Our target was the molybdopterin-guanine dinucleotide biosynthesis protein B (MobB) domain-containing protein from Bacteroidota.

Target sequence: MRKTFENTLIVAGSGRNCGKTSFLCDLLRNLQLPEVAAVKITPHFHESTDGLVLLNDHTAFKIYREENRDSEKDSSRFLQAGAKTSIYIQTEDDTLLEAFDFASHFLGEGQPVVIESAALAKYIHPALFLFVQKENEPAKNSAESILPFADGIIYSDGKRFSISPKQIIFEKTWKIRYQ

Starting nanobody, numbered sequentially like the target: DVQLVESGGGLVQAGGSLRVSCAASGRDFGFLSMGWFRQAPGKEREFVAAINRIGGSTYYADSVKGRFTISRDSAKNTVYLQMNSLKPEDTAVYYCAASQLYLVRGSGRLAVYQYWGQGTQVTVSS

Predicted structure:
Amino acid sequence: MRKTFENTLIVAGSGRNCGKTSFLCDLLRNLQLPEVAAVKITPHFHESTDGLVLLNDHTAFKIYREENRDSEKDSSRFLQAGAKTSIYIQTEDDTLLEAFDFASHFLGEGQPVVIESAALAKYIHPALFLFVQKENEPAKNSAESILPFADGIIYSDGKRFSISPKQIIFEKTWKIRYQ
Amino acid sequence: DVQLVESGGGLVQAGGSLRVSCAASGRDFGFLSMGWFRQAPGKEREFVAAINRIGGSTYYADSVKGRFTISRDSAKNTVYLQMNSLKPEDTAVYYCAASQLYLVRGSGRLAVYQYWGQGTQVTVSS
Repeated sequence: MRKTFENTLIVAGSGRNCGKTSFLCDLLRNLQLPEVAAVKITPHFHESTDGLVLLNDHTAFKIYREENRDSEKDSSRFLQAGAKTSIYIQTEDDTLLEAFDFASHFLGEGQPVVIESAALAKYIHPALFLFVQKENEPAKNSAESILPFADGIIYSDGKRFSISPKQIIFEKTWKIRYQ
Repeated sequence: DVQLVESGGGLVQAGGSLRVSCAASGRDFGFLSMGWFRQAPGKEREFVAAINRIGGSTYYADSVKGRFTISRDSAKNTVYLQMNSLKPEDTAVYYCAASQLYLVRGSGRLAVYQYWGQGTQVTVSS
């Protein structure tokens, strides 16, 4: 049975260019929540980039704190958008929950968290999981496996979202307000 | 701006049927997913049923599956909840709700609904 995290918003998307990172950045800018953390989880392992501070000594997964505010990396963009903390996790699915549990030690109890992840919702119950679908494009196969876990779909046309990022708020938990 | 007004509540004997309605005004009804929730005295508001935007799927709480049917009429900007085989435990205030999301699973989470009606009382007598 998946554990529930009432402080956590998960966003996934139909593919690389569906706008999910831009959605999260706009959401962060609007929140006016100085304590919010942002997390990106990827199954892809690559060399550390400038500004990543390694937080673990595990061979199966890498957890970094992002400190570079001047790059185009998603983790940097989250800081630019106003996240207090930006965590970048490299892990395969079979170690994902362990990596997430480890990373949670670097977050405050009850701290609002936004997470960009294609897979985390298979293993936890977030307060809210939103799936960003780019119109007129099929979802990647990996994205199709996570879609059944979503609360709902936000459609993107390349310019706008069917739900504005400004409608996402945190009041004891994550909610979608009216415009 | 969207306004939701419920009607059709009342007193019904156990085993009976009742249909509640929710009239929507304002934004185009076809862009909203619609849901019904209920709240008995002293209890938390709970999910009953949802219907996606036009052409969409329907979802039901386990406690009402097979007895309740949600439907919508685009011409009248109205969503309905047909309640059959009513039980005393179905007694509650029934609330209509609306969401801008296309629902993937029958979200029982209040967090996904932006618009709410004032409610209509349904009382099921034994």

All structures and binding outcomes were computed, not measured.

The first step gave the nanobody isoleucine in place of Arg27, alanine in place of Leu101, arginine in place of Leu103 and glutamate in place of Ser107. In CDR3, Leu101 had rested against target Leu130, Gly152, Ile163 and Ile176; the others touched little or nothing. Predicted binding fell sharply. No reliable complex emerged, perhaps because alanine left that hydrophobic patch uncovered.

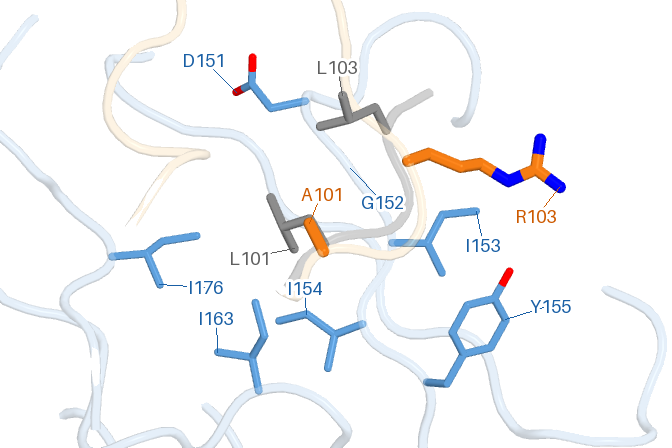
Alanine at 101 and arginine at 103, overlaid on the earlier pose near target Gly152 and Ile163, with old side chains gray, new ones orange and the target blue. Here and below, any dashes link polar atoms that lie close in one sampled model; only those that persist from model to model count as bonds in the text.

Next came glutamine in place of both Leu101 and Arg105, the latter salt-bridged to target Asp151. Compared with the starting design, this variant was expected to bind far more weakly. Its placement was uncertain, possibly from losing both a hydrophobic side chain and a charge pair.

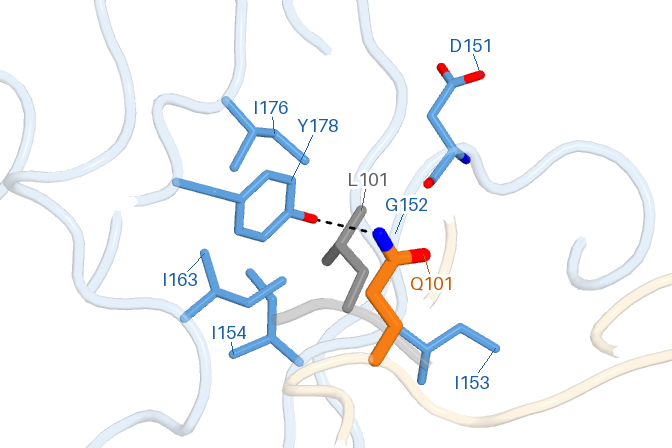
Glutamine at 101 near target Gly152, Ile163 and Ile176.

Then came leucine in place of Tyr102, lysine in place of Arg109 and alanine in place of Leu110. Tyr102 had lain against target Ile153 and Tyr155, Arg109 had paired with target Asp151, and Leu110 had no lasting contact. Modelled binding improved, making this the current lead. Leucine and lysine preserved their predecessors' interactions, so the contacts left the gain unexplained.

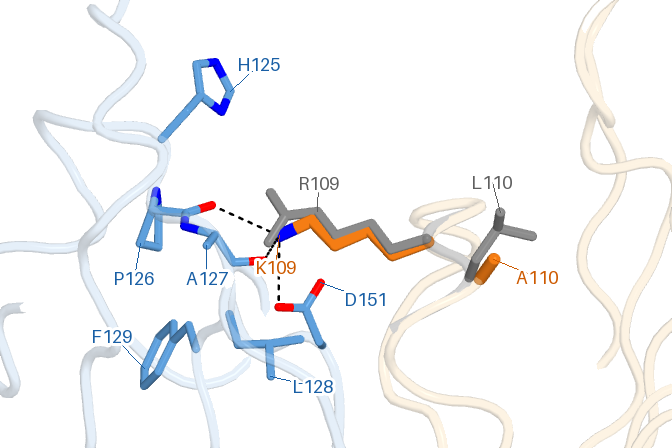
Lysine at 109 and alanine at 110 near target Ala127 and Asp151.

That lead received tyrosine in place of Leu103, glutamine in place of Ser107 and glycine in place of Ala111. Leu103 and Ser107 had grazed target Asp151; Ala111 had touched target Lys175 and hydrogen-bonded to the Ile176 backbone. Computed binding was much weaker. No dependable pose remained; glycine may have loosened the loop, or the larger residues crowded it.

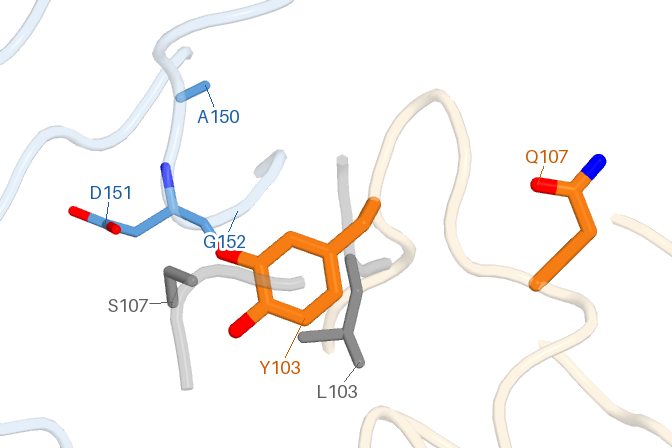
Tyrosine at 103 and glutamine at 107 near target Asp151.

The next step put glycine in place of Leu101, lysine in place of Arg105 and tryptophan in place of Tyr113. The originals had met the target's hydrophobic patch, Phe149 and, faintly, Ile176, respectively. The prediction flagged a large affinity loss. Docking was unresolved, plausibly because glycine offered the patch no side chain.

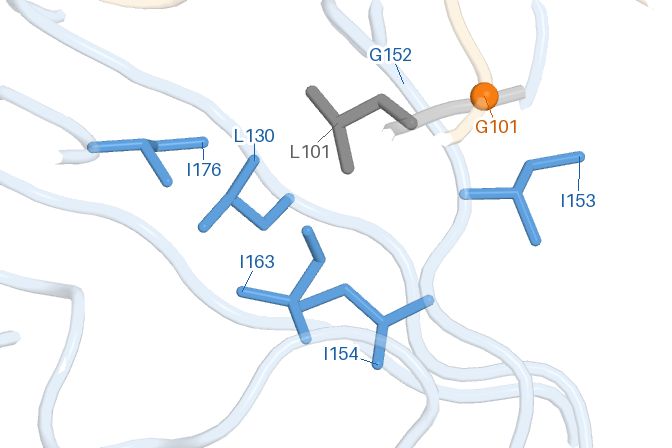
Glycine at 101, overlaid on the earlier pose near target Leu130 and Ile176.

Those positions changed again, with tyrosine in place of Leu101, leucine in place of Arg105, and phenylalanine in place of both Tyr113 and Tyr115, which had leaned on target Tyr178. This variant was expected to bind far more weakly than the current lead. It found no convincing fit; tyrosine may have been too bulky for the patch.

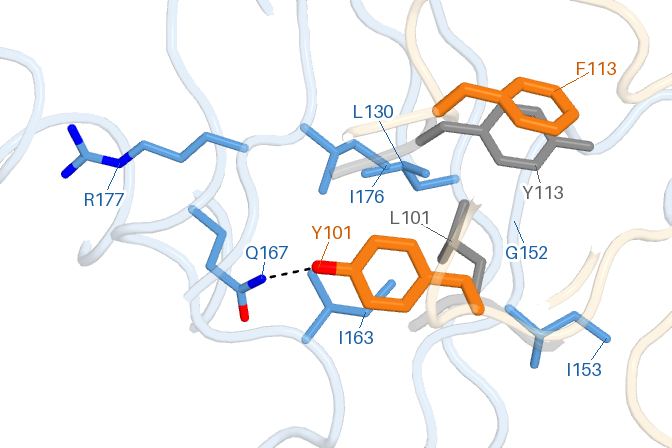
Tyrosine at 101 and phenylalanine at 113 near target Leu130 and Ile176.

Then came alanine in place of Leu101 on the patch, isoleucine in place of Leu102 beside target Ile153, and alanine in place of Val112, which had only brushed the target. Modelled binding deteriorated badly. The pose was uncertain, again suggesting an underfilled patch, although isoleucine's branching might also have disturbed the loop.

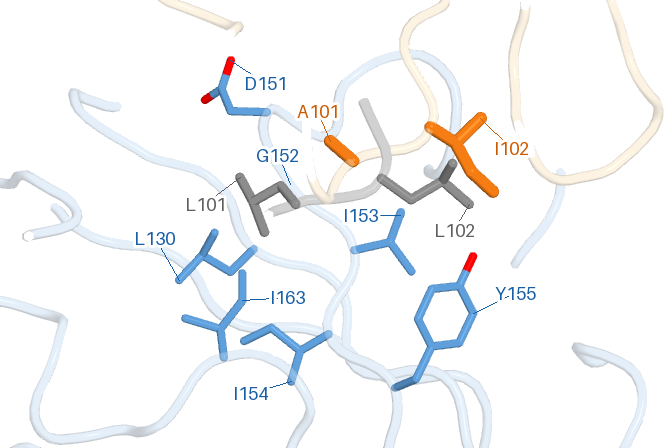
Alanine at 101 and isoleucine at 102 near target Leu130 and Ile153.

Alanine in place of Leu101 returned, with phenylalanine in place of Leu103 and tryptophan in place of Tyr115, affecting contacts with the target's patch, Asp151 and Tyr178. Predicted binding was much weaker. No trustworthy contacts emerged, and suspicion again fell on shortening Leu101.

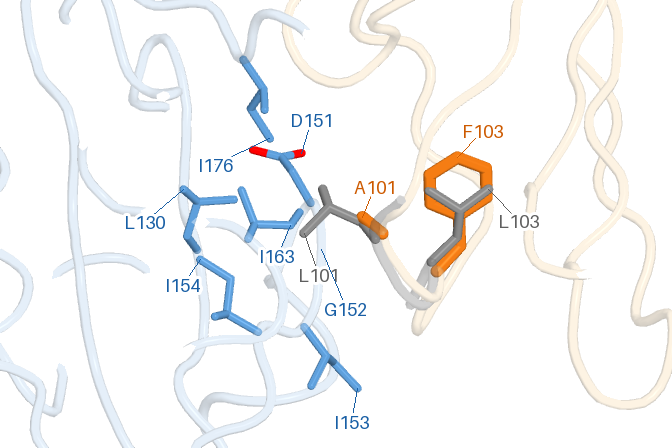
Alanine at 101 and phenylalanine at 103 near target Leu130 and Gly152.

Another step put phenylalanine in place of Leu101, arginine in place of Leu103, asparagine in place of Ser107 and leucine in place of Val112. Only Leu101 had made substantial contact. The calculation flagged a steep affinity loss. The complex was poorly defined, perhaps because a flat ring fitted the patch less well than leucine.

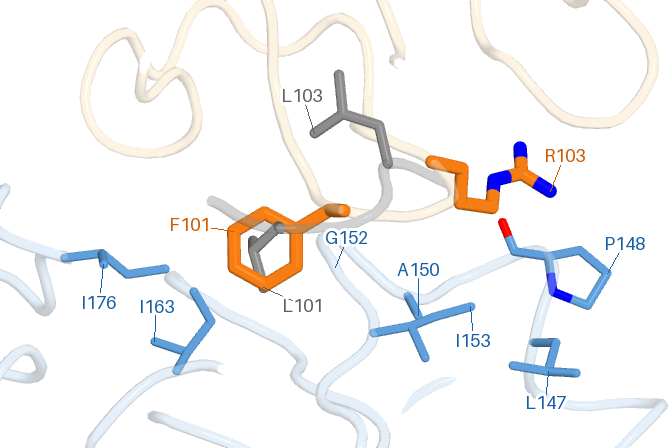
Phenylalanine at 101 and arginine at 103 near target Gly152 and Ile163.

Next came tyrosine in place of Phe29 in CDR1 and threonine in place of Ser57 in CDR2, both lacking persistent target contact. This variant was expected to bind more tightly and became the current lead. Neither new residue engaged the target, so any benefit was presumably indirect.

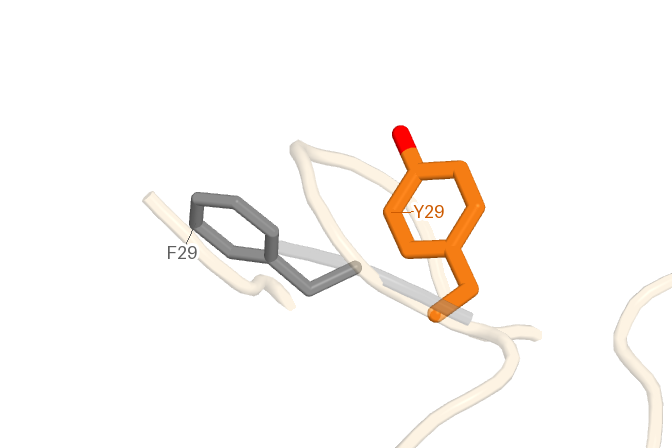
Tyrosine at 29, with no target residue close enough to draw.

Then came glutamine in place of Gly55, aspartate in place of Gln100 and threonine in place of Lys109. Gly55 had no regular partner, Gln100 had hydrogen-bonded to target Gln167, and Lys109 had reached target Asp151 and the Pro126 and Ala127 backbones. Modelled binding deteriorated greatly. No reliable pose survived, possibly because short, neutral threonine could not replace the salt bridge.

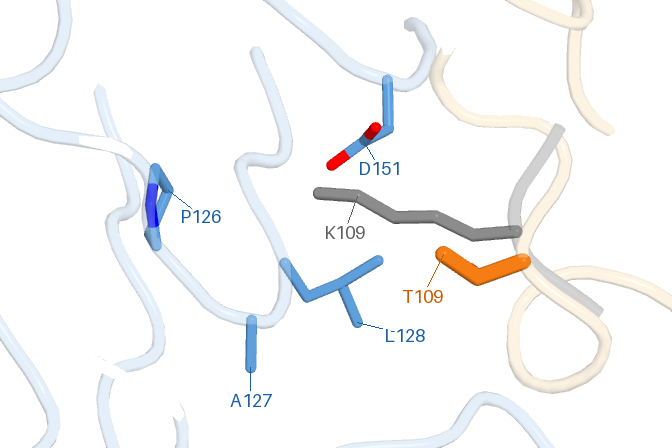
Threonine at 109, overlaid on the earlier pose near target Ala127 and Asp151.

Aspartate in place of Gln100 recurred with tyrosine in place of Leu102 and arginine in place of Lys109, restoring the original partners of target Ile153 and Asp151. Predicted binding was stronger, and this became the current lead. Aspartate still touched target Ile163 but lost the Gln167 bond, while arginine kept the salt bridge. Binder Ile54 gained contact with target Tyr155, and binder Arg105 with target Pro148 and Ala150, which may have helped.

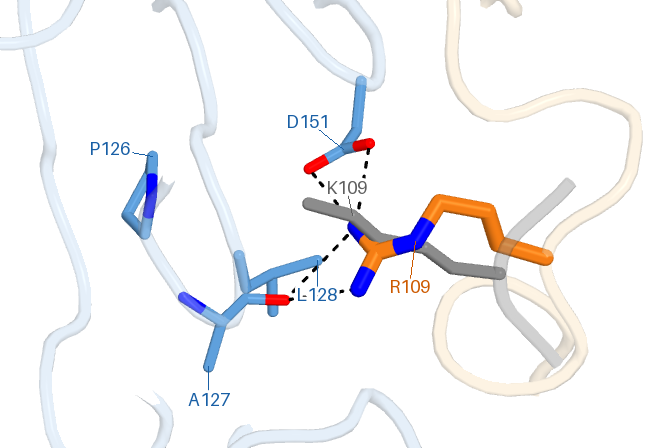
Arginine at 109 near target Ala127 and Asp151.

That lead received serine in place of Asp28, which lacked lasting contact, and leucine in place of Tyr102, beside target Ile153 and Tyr155. The prediction flagged a large affinity loss. No dependable contacts remained to explain it; since leucine had served an earlier lead, its effect might depend on its neighbours.

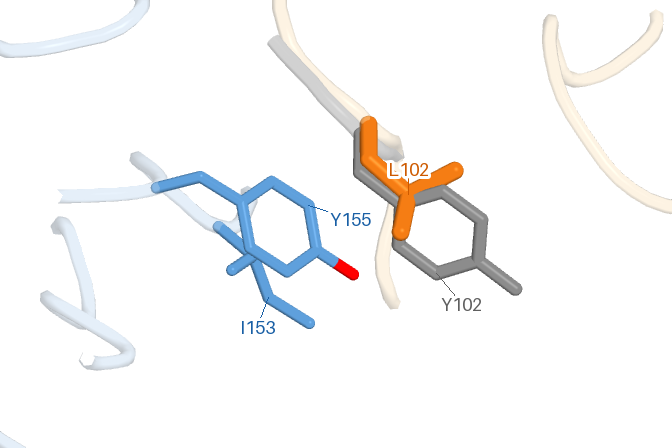
Leucine at 102 near target Ile153 and Tyr155.

Next came threonine in place of Asp100 and tryptophan in place of Leu101, both previously against target Ile163. The variant was expected to bind far more weakly. Its position was unresolved, plausibly because tryptophan overfilled the patch.

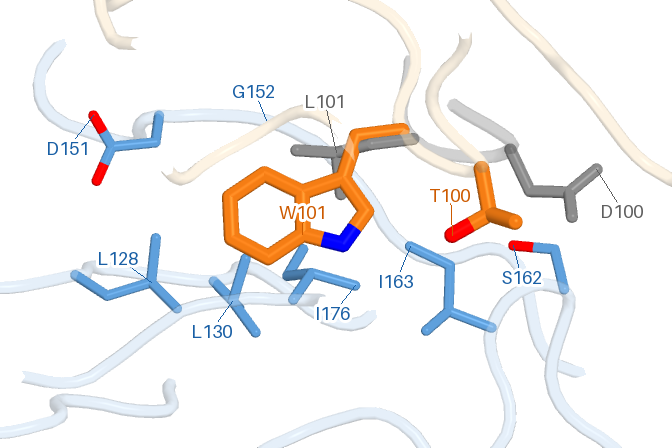
Threonine at 100 and tryptophan at 101, overlaid on the earlier pose near target Leu130 and Ile163.

Another step put methionine in place of Asp100, leucine in place of Val104 and valine in place of Tyr115. Val104 had nestled against target Pro148, Gly152 and Ile153, the others against target Ile163 and Tyr178. Modelled binding deteriorated sharply. Methionine added contacts and valine still reached Tyr178, but leucine traded target Pro148 for Ala150. A shifted loop or the missing aromatic ring might have been responsible.

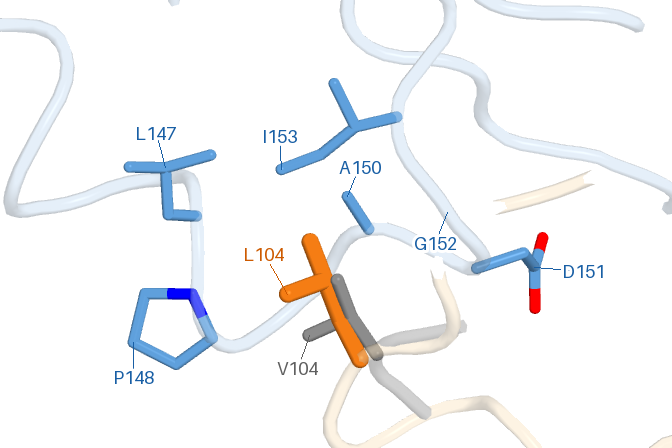
Leucine at 104 near target Pro148, Ala150 and Ile153.

Then came serine in place of Arg53, glutamine in place of Asp100 and leucine in place of Tyr102. Arg53 had skimmed target Tyr155, Tyr102 had pressed against it, and Asp100 had touched target Ile163. Computed binding was weaker. Glutamine added hydrogen bonds to target Ser162 and Gln167, and leucine kept tyrosine's partners, but smaller side chains around Tyr155 may have cost more than those bonds returned.

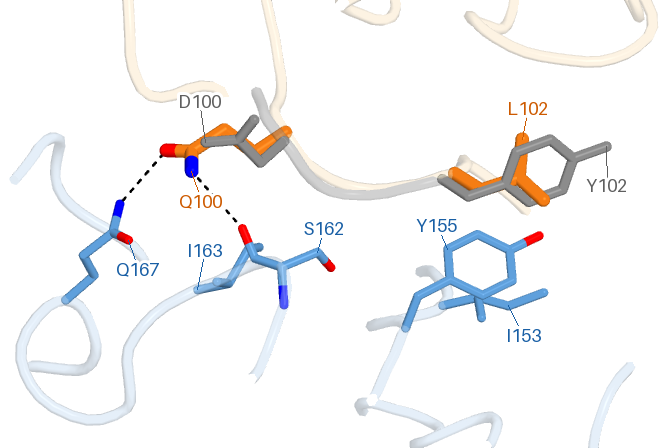
Glutamine at 100 and leucine at 102 near target Gln167 and Tyr155.

A further step put asparagine in place of Ser99, isoleucine in place of Leu101, histidine in place of Tyr102 and lysine in place of Tyr113. Ser99 had grazed the patch that Leu101 covered, Tyr102 had lined target Ile153, and Tyr113's backbone had hydrogen-bonded to target Arg177. The calculation flagged a severe affinity loss. No credible pose emerged, hinting that even isoleucine might fit poorly, although four changes shared the blame.

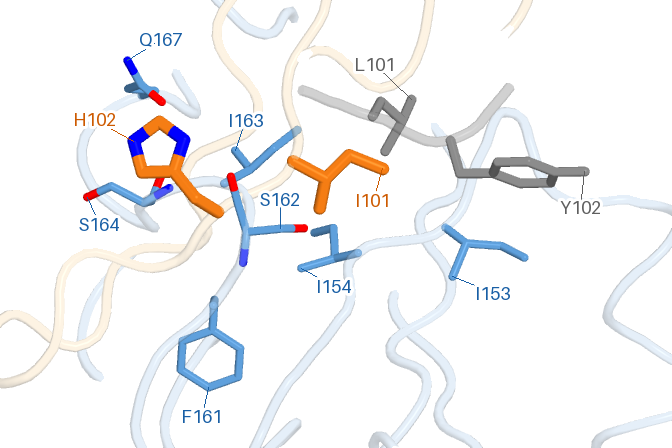
Isoleucine at 101 and histidine at 102, overlaid on the earlier pose near target Ile153 and Ile163.

Then came phenylalanine in place of Tyr29, glutamine in place of Asp100, lysine in place of Arg109 and proline in place of Ala110. Tyr29 had no steady partner; the others had met target Ile163, Asp151 and, lightly, Arg177. This variant was expected to bind more tightly and became the current lead. Glutamine hydrogen-bonded to target Ser162 and Gln167, while lysine retained the salt bridge. Proline made no lasting contact but may have stiffened the loop; no single change could be credited.

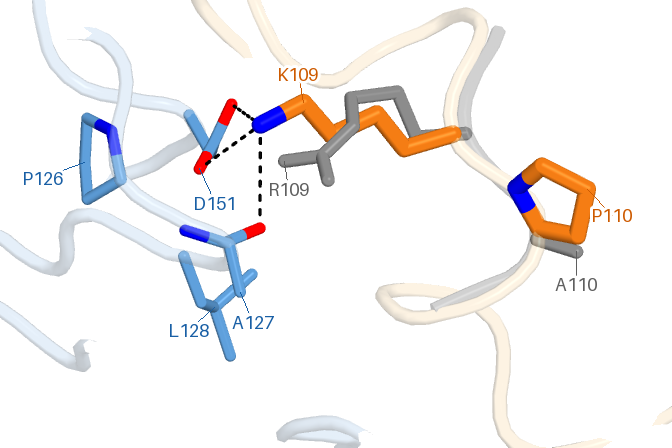
Lysine at 109 and proline at 110 near target Ala127 and Asp151.

That design was the best overall, predicted to bind far better than the start: DVQLVESGGGLVQAGGSLRVSCAASGRDFGFLSMGWFRQAPGKEREFVAAINRIGGTTYYADSVKGRFTISRDSAKNTVYLQMNSLKPEDTAVYYCAASQLYLVRGSGKPAVYQYWGQGTQVTVSS

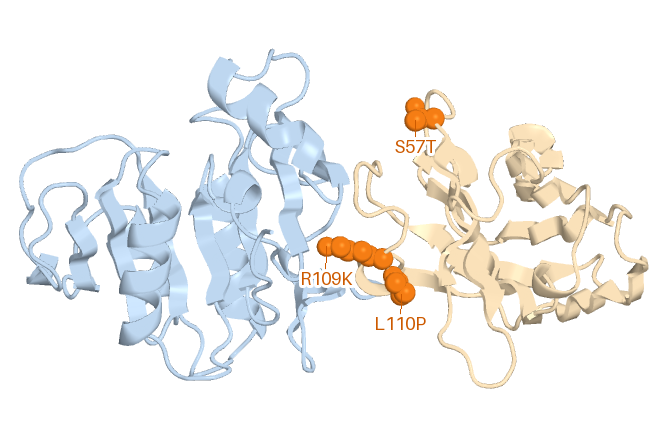
The final complex, target pale blue and binder pale orange, with side chains differing from the start as orange spheres.

So what did this target want? The predictions favored a CDR3 whose backbone hydrogen-bonded to target Asp151, Ile153 and Ile176. On the binder, they favored leucine at 101 on the hydrophobic patch, tyrosine at 102 against target Tyr155, compact valine at 104, and lysine or arginine at 109 for target Asp151. Binder Gln100, Arg105, Ala111 and Gln114 added hydrogen bonds and packing, while Tyr115 met target Tyr178.

They argued against shrinking, enlarging or reshaping Leu101, removing the charge at 109, or adding bulk at 103 and 104. Those changes always came with others, so each warning remained an inference, best supported for Leu101.